# Fitting an antibody to the helical face of a RelE/ParE toxin

The site on this type II toxin-antitoxin RelE/ParE family toxin, from Myxococcota, posed a problem of mixed chemistry. Its helices set hydrophobic side chains among carboxylates, and the loop between them carried arginines. An antibody Fv had to cover the greasy surface without stranding the neighboring charges. All structures here were modelled, and all binding outcomes were predicted from those models rather than measured.

Target: MKRTLRVLPDAEAELQSAAMWYEEKRRGLGIEFVAVVDRAFQSVLENPEACPVWRPDRPYRKRLLKRFPYVVFFSVDAATVEIVAVAHAKRRPGYWLDRRR

Starting Fv: VH: EVQLVESGPALVKPTQTLTLTCSFSGFSLNTIFTYVSWIRQPPGKALEWLALINLRPGSNYITYSSSLKTRLTISKDTSKSQVVLTMTNMDPVDTATYYCARRQLKLGEYIFALDLWGRGTLVTVSS VL: QPVLTQPPSASGTPGQRVTISCSGSSSNFGRLYVSWYQQVPGTAPKLLIYGDSKRPSGVPDRFSGSKSATSASLAISGLQSEDEADYYCAATENIFSGRMVFGGGTKLTVL

A model of the two together, with the target as the first chain:
Amino acid sequence: MKRTLRVLPDAEAELQSAAMWYEEKRRGLGIEFVAVVDRAFQSVLENPEACPVWRPDRPYRKRLLKRFPYVVFFSVDAATVEIVAVAHAKRRPGYWLDRRR
Amino acid sequence: EVQLVESGPALVKPTQTLTLTCSFSGFSLNTIFTYVSWIRQPPGKALEWLALINLRPGSNYITYSSSLKTRLTISKDTSKSQVVLTMTNMDPVDTATYYCARRQLKLGEYIFALDLWGRGTLVTVSS
Amino acid sequence: QPVLTQPPSASGTPGQRVTISCSGSSSNFGRLYVSWYQQVPGTAPKLLIYGDSKRPSGVPDRFSGSKSATSASLAISGLQSEDEADYYCAATENIFSGRMVFGGGTKLTVL
């Protein structure tokens, strides 16, 4: 069954802000970051249950990014993978929990 | 089918407000960033970029031309698949073909340019 | 506000290689991403080159782009009569939502 990818506005803003920050460090690095995020999103879509559960009592899973200190947090149901955060690894765990509704 | 279609008045009188609509369809939900820009072209003259807005619901990322920003407003209604441009205080020098165009990042292609254009709509500003 | 300067015209004969330049006035030009558009008279522009040198699907490989700190170039090899058109460079400072500027355009004539 093929799922739809949804990216919450706050997660999109985090992705854009991080990519812009990397682009300021070196021309093209923001594009590389976006490429890594894009591959992670497709990997999550293909096999969301291969990703570790974030916490046992919460319906969220995580995917670490390659090369960059960021983690993708998402929820999944039969129809949808929903990206709730693109989070720097050092941010407070769960800061994004209030984004849904 | 992915497409963009501009609509609006063919004739506007000086000082009136122009309202243009870009109707879009067929956009993939698997892209990370999708934007619509407005561009105009006076007859026989160069392209001029006007404004950009993102298409994702619930947030607005808007950028305007520096020289025209006081006259422009861009908005969207994603439930109607529309982007709207309003330009105030029209003058005969604003006579141009107005285009809407898509800017998007696409899986595997990384296109950050205007990869899909509408056919354009001519707006004449005359008494 | 950056200015992109293109020659107003260029020409070539069928089969030859033609280049069209695009010079940036801003000291920041090297950081910008350049795209190129072809406009056949009476039609909407069509994307030829993005990200300085990449071709979207469907654009022939005889179109190529390059970029330095101060200028960009569009090259057309194997020139054909249907390449007669206006060509525009454009640049954007922000890869997402930043401002875009077009060059003045170059009218290419195929002799």

H: and L: mark the antibody's heavy and light chains, each numbered sequentially, and unprefixed residues belong to the target. Each mutant was compared with the parent, the best design up to that point.

## 1. H:K106F and H:L107R

Together, H:K106F and H:L107R in CDR-H3 were expected to enhance affinity. The lysine had made no lasting contact, whereas phenylalanine lay against L15, V34, D38 and F41, a largely hydrophobic patch suited to a ring. Arginine only grazed D38 and Q42, where leucine had packed, but nearby H:Y110 gained a hydrogen bond to D38. Burying the ring probably helped, though it was not tested alone. This mutant became the parent.

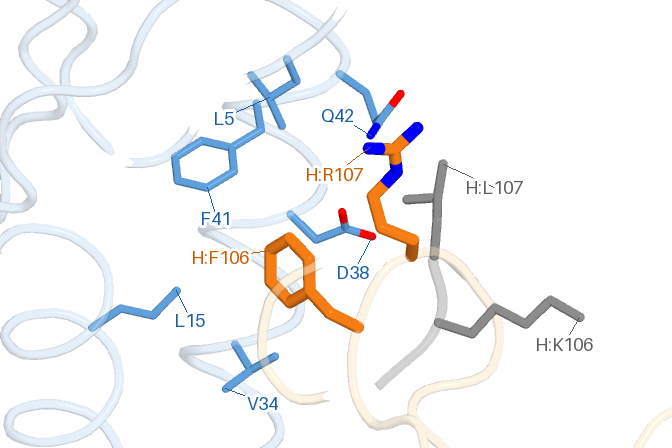
H:K106F and H:L107R near L15, V34, D38, F41 and Q42, with old side chains gray, new ones orange and target residues blue. In every panel, a dashed line is a polar contact in that particular model; some don't hold up in repeat predictions, and the text doesn't count them.

## 2. H:F33K and L:Y33L

With H:F33K and L:Y33L, the modelled interaction became far weaker. In the parent, H:F33 of CDR-H1 rested on E12, L15 and Q16, while L:Y33 of CDR-L1 lay along E23, R27 and I31 and hydrogen-bonded to E23 and the G28 backbone. The mutant could not be placed reliably, so its contacts were unknown, and either lost ring could have mattered.

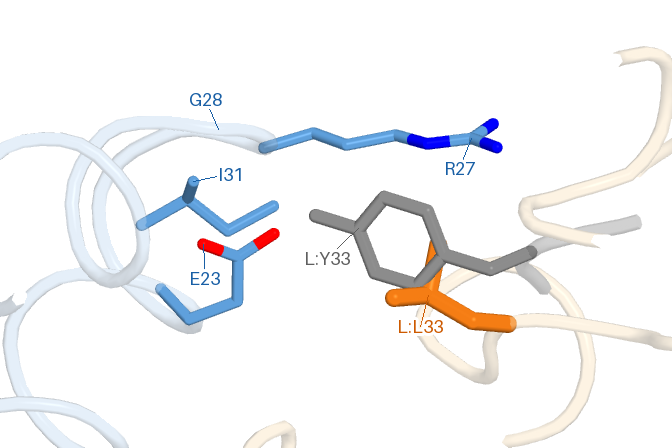
L:Y33L beside E23, R27, G28 and I31.

## 3. H:R107Y, H:Y110F and L:F96T

Combining H:R107Y, H:Y110F and L:F96T reduced predicted affinity. Without its hydroxyl, H:F110 lost the bond to D38 and left V34 and A35, although H:Y107 took over those contacts as the pose shifted. In CDR-L3, threonine kept Q16 but lost A19 and M20, a hydrophobic surface it was probably too small to cover.

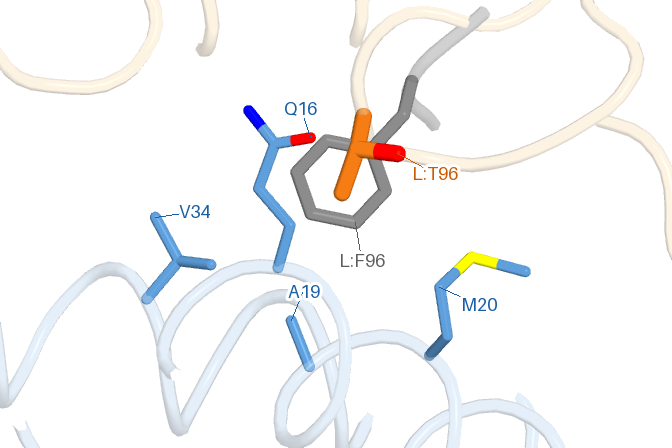
L:F96T near Q16, A19, M20 and V34.

## 4. H:S59R, H:F112L and L:R31Y

Expected affinity hardly changed with H:S59R, H:F112L and L:R31Y, and the parent stayed. H:S59 in CDR-H2 had brushed E12, and arginine merely brushed P9 instead. H:L112 loosened the phenylalanine's contact with I31. L:Y31 preserved the hydrogen bond to R27, which came from the antibody backbone and so need not require arginine.

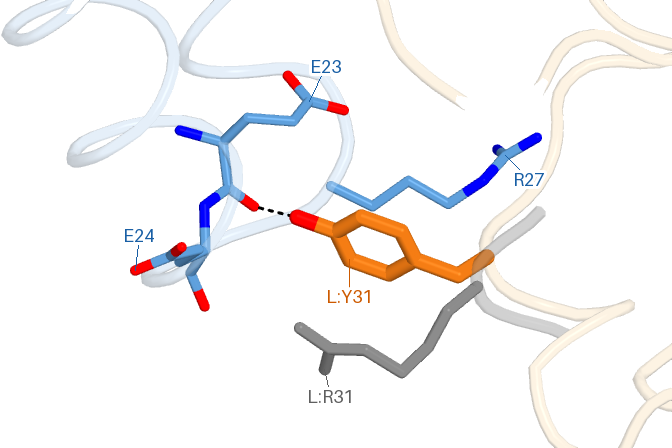
L:R31Y beside E23, E24 and R27.

## 5. H:S59D and L:R31V

The modelled interaction weakened with H:S59D and L:R31V. Aspartate packed against P9 but brought negative charge to a position near E12. Valine lost the backbone bond to R27, perhaps because a short, branched residue supported the loop differently. A new salt bridge from H:R107 to D38 evidently did not compensate.

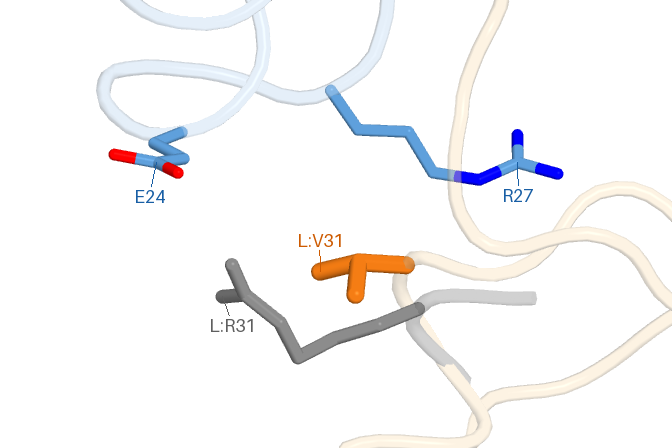
L:R31V near E24 and R27.

## 6. L:L32W and L:F96Q

L:L32W with L:F96Q was expected to reduce affinity sharply. Tryptophan retained the leucine's backbone bond to R27. Glutamine, like threonine earlier, held Q16 but gave up A19 and M20. A polar amide was plausibly a poor cover for that surface, although the bulky tryptophan may have added its own cost.

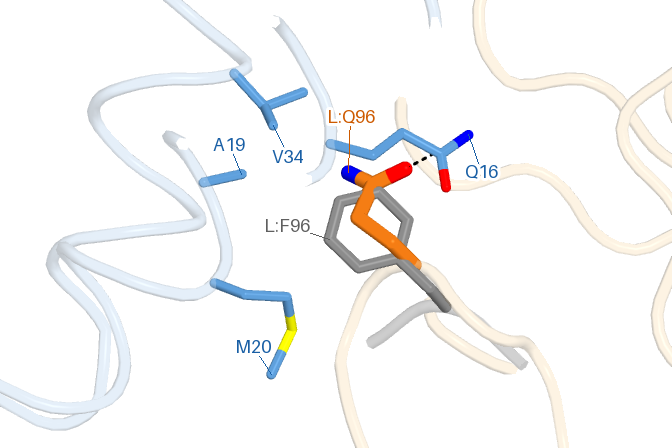
L:F96Q near Q16, A19, M20 and V34.

## 7. L:R31S and L:K54W

Predicted affinity fell with L:R31S and L:K54W. Neither lysine nor tryptophan at the CDR-L2 position engaged the target. Serine, like valine, lost the backbone bond to R27 that arginine and tyrosine had maintained, suggesting that a larger side chain helped position this stretch of CDR-L1.

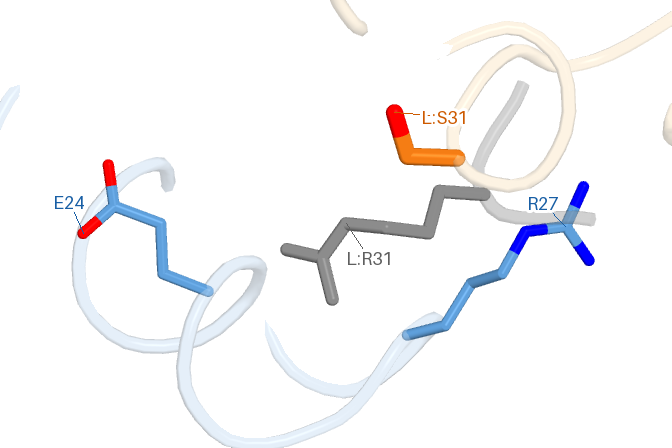
L:R31S near E24 and R27.

## 8. H:R56S and L:S53N

H:R56S and L:S53N made the modelled interaction stronger. The CDR-H2 arginine had formed a salt bridge with E12 and a hydrogen bond to the V7 backbone. Serine gave up both for a hydrogen bond to E12, and H:S59 gained one too. Compact hydroxyls may have suited this carboxylate better than a long, flexible cation. The light-chain position made no steady contact before or after, though an indirect effect remained possible. Both substitutions were carried forward.

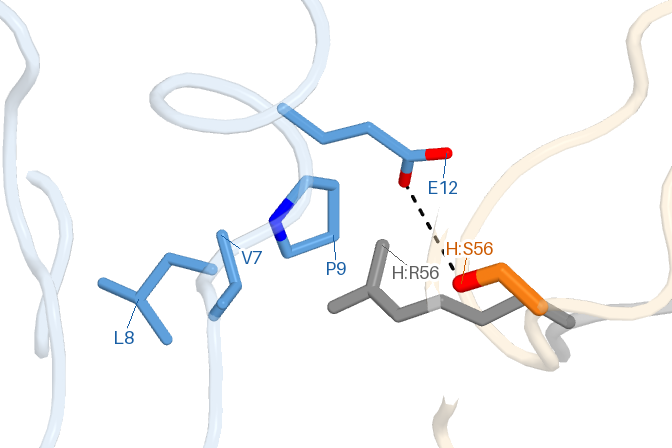
H:R56S beside V7, P9 and E12.

## 9. L:T92S and L:I95P

The CDR-L3 pair L:T92S and L:I95P left predicted affinity about level and was not kept. Neither L:T92 nor its replacement engaged the target. Proline preserved the isoleucine's packing on I31 and added E23, while elsewhere the bond from H:S59 to E12 disappeared, so gains and losses may have cancelled.

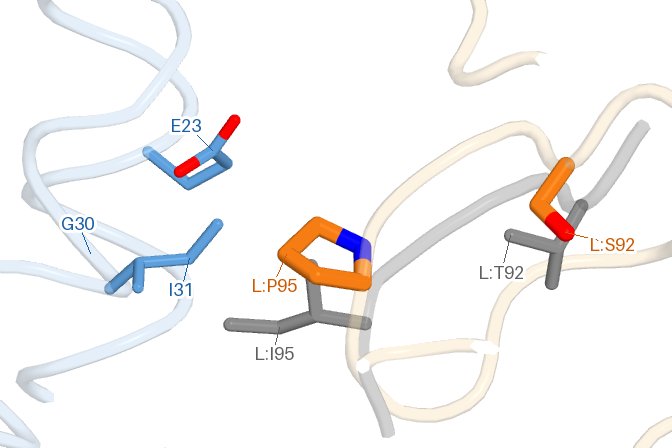
L:I95P and L:T92S, with E23, G30 and I31.

## 10. H:I32H and L:Y33F

A large drop in affinity was predicted for H:I32H with L:Y33F. In a shifted pose, histidine kept the isoleucine's contacts with V7 and E12, reached F41 and hydrogen-bonded to E12. L:F33 still lay on R27 and I31 but could no longer bond to E23 or the G28 backbone. The missing hydroxyl seemed the likelier cause, though the pair did not isolate it.

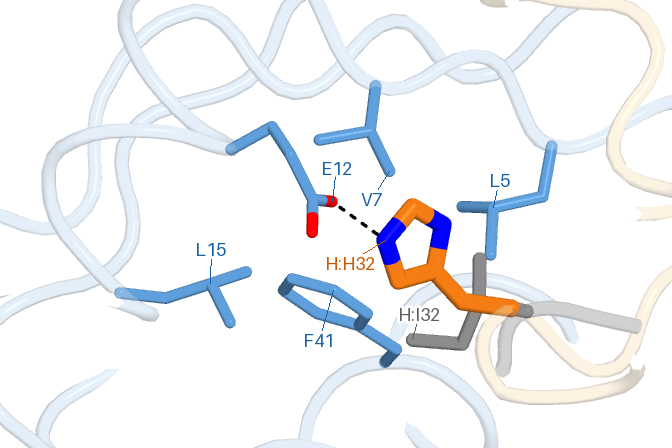
H:I32H near V7, E12, L15 and F41, with the parent laid onto the new pose.

## 11. H:F106K and H:Y110L

Reverting H:F106K while adding H:Y110L was expected to reduce affinity. Lysine again found no stable partner, vacating L15, V34, D38 and F41. Leucine only grazed I31, losing the tyrosine's packing on V34 and A35 and its bond to D38. CDR-H3 thus gave up much of its hold on that helix.

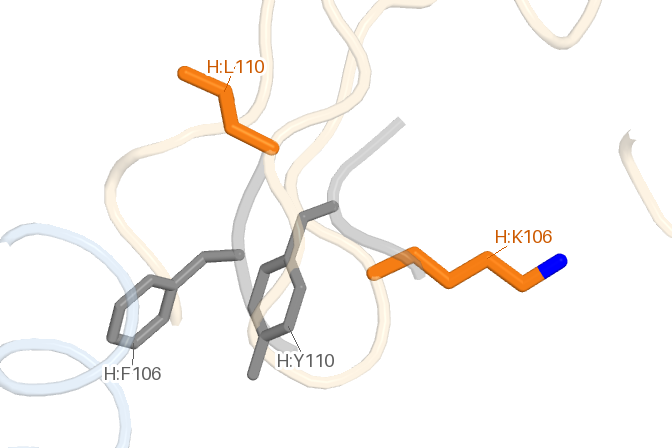
H:F106K and H:Y110L, with the parent laid onto the new pose and no target residue close enough to draw.

## 12. H:Y110R and L:F96L

H:Y110R and L:F96L also gave a weaker modelled interaction. The pose shifted, and arginine packed on I31 and A35 but lost the bond to D38 and approached the like-charged R39. Leucine kept Q16 and V34 yet missed A19 and M20, suggesting that hydrophobicity could not replace the ring's reach.

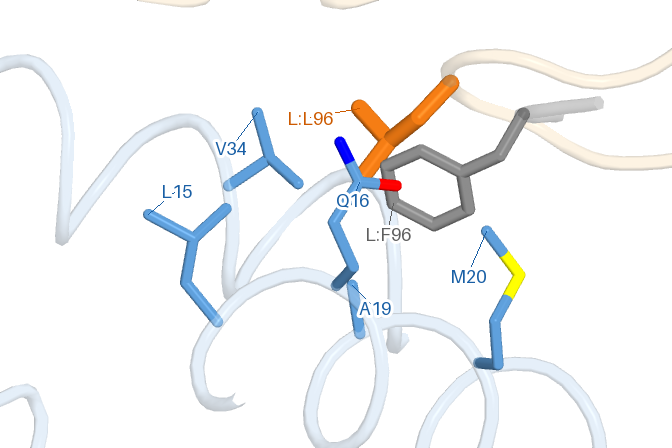
L:F96L near L15, Q16, A19, M20 and V34.

## 13. H:L105A and L:I95N

With H:L105A and L:I95N, expected affinity was essentially unchanged, and the parent stood. The CDR-H3 leucine had only skimmed V34, so alanine had little to lose. Asparagine traded packing on I31 for glancing contact with I31 and E23. Both positions appeared peripheral.

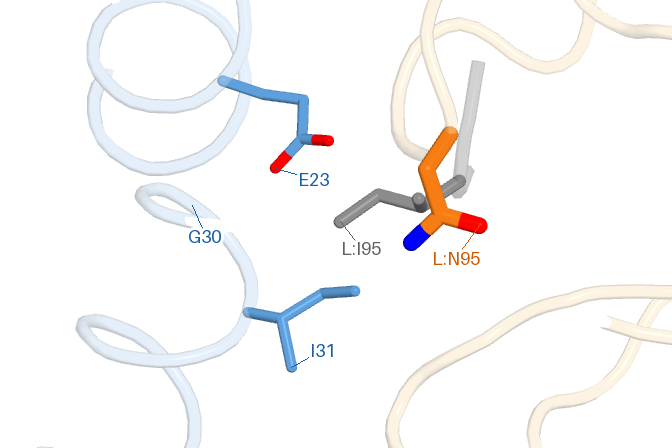
L:I95N beside E23, G30 and I31.

## 14. H:F33I and L:D52Y

The modelled interaction got much weaker with H:F33I and L:D52Y. The substitutions removed the ring lying on E12, L15 and Q16 and the CDR-L2 carboxylate that paired with R27. No trustworthy pose emerged, so the cost could not be divided between them.

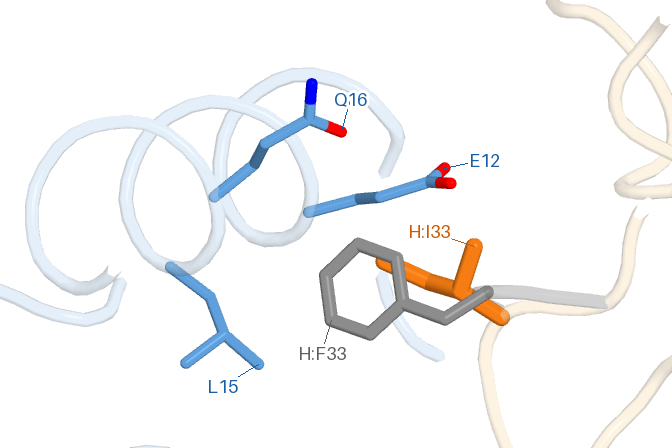
H:F33I near E12, L15 and Q16, with the mutant laid onto the parent's pose.

## 15. H:I32L, H:R103Y and H:I111L

H:I32L, H:R103Y and H:I111L were together expected to enhance affinity. H:L32 kept E12 and exchanged V7 for L15, while H:L111 reached I31, which its predecessor had not engaged. Neither H:R103 nor H:Y103 made steady contact. H:F33 added V34 and H:Y61 added M20, although H:F106 left L15. Better hydrophobic fit was a plausible reason for the gain, and all three substitutions were kept.

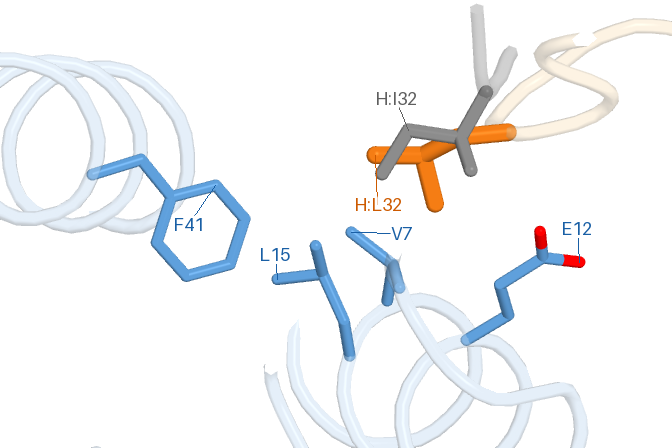
H:I32L near V7, E12, L15 and F41.

## The resulting design

That last mutant was the best overall, with a confidently modelled interface and a far stronger predicted interaction than the starting Fv. It carried H:I32L, H:R56S, H:R103Y, H:K106F, H:L107R, H:I111L and L:S53N.

Final Fv: VH: EVQLVESGPALVKPTQTLTLTCSFSGFSLNTLFTYVSWIRQPPGKALEWLALINLSPGSNYITYSSSLKTRLTISKDTSKSQVVLTMTNMDPVDTATYYCARYQLFRGEYLFALDLWGRGTLVTVSS VL: QPVLTQPPSASGTPGQRVTISCSGSSSNFGRLYVSWYQQVPGTAPKLLIYGDNKRPSGVPDRFSGSKSATSASLAISGLQSEDEADYYCAATENIFSGRMVFGGGTKLTVL

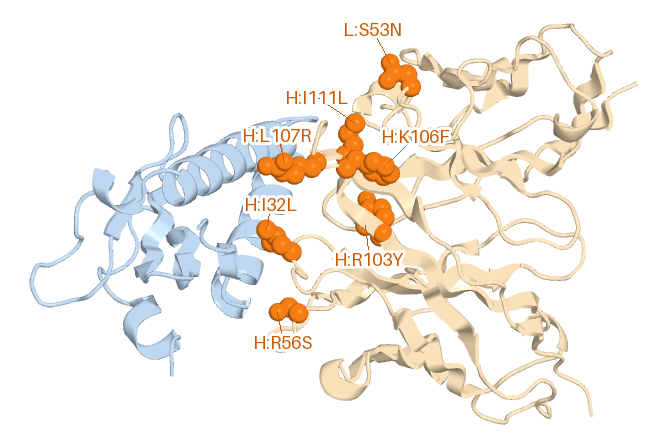
The final complex, with the target pale blue, the antibody pale orange and side chains differing from the start as orange spheres.

## What this target wants

The predictions favored aromatic rings on the helices: H:F33 over L15, Q16 and V34, and L:F96 over A19 and M20. They favored tyrosine where packing met a carboxylate, with H:Y110 bonding to D38 and L:Y33 to E23 and the G28 backbone. H:L32 and H:L111 added packing on L15 and I31. H:F106 arrived with an early gain, but was not a steady contact in the final model.

Among the charges, the favored design met E12 with hydroxyls from H:T31 and H:S56, D38 with H:R107, and R27 with L:D52 and the backbone of L:R31 and L:L32.

The predictions argued against replacing the rings at H:F33 or L:F96, removing either tyrosine hydroxyl, shortening L:R31 or placing a cation near R39. H:L105 and L:I95 looked more forgiving. Because substitutions always came in groups, these preferences remained inferences, firmest where several mutants agreed.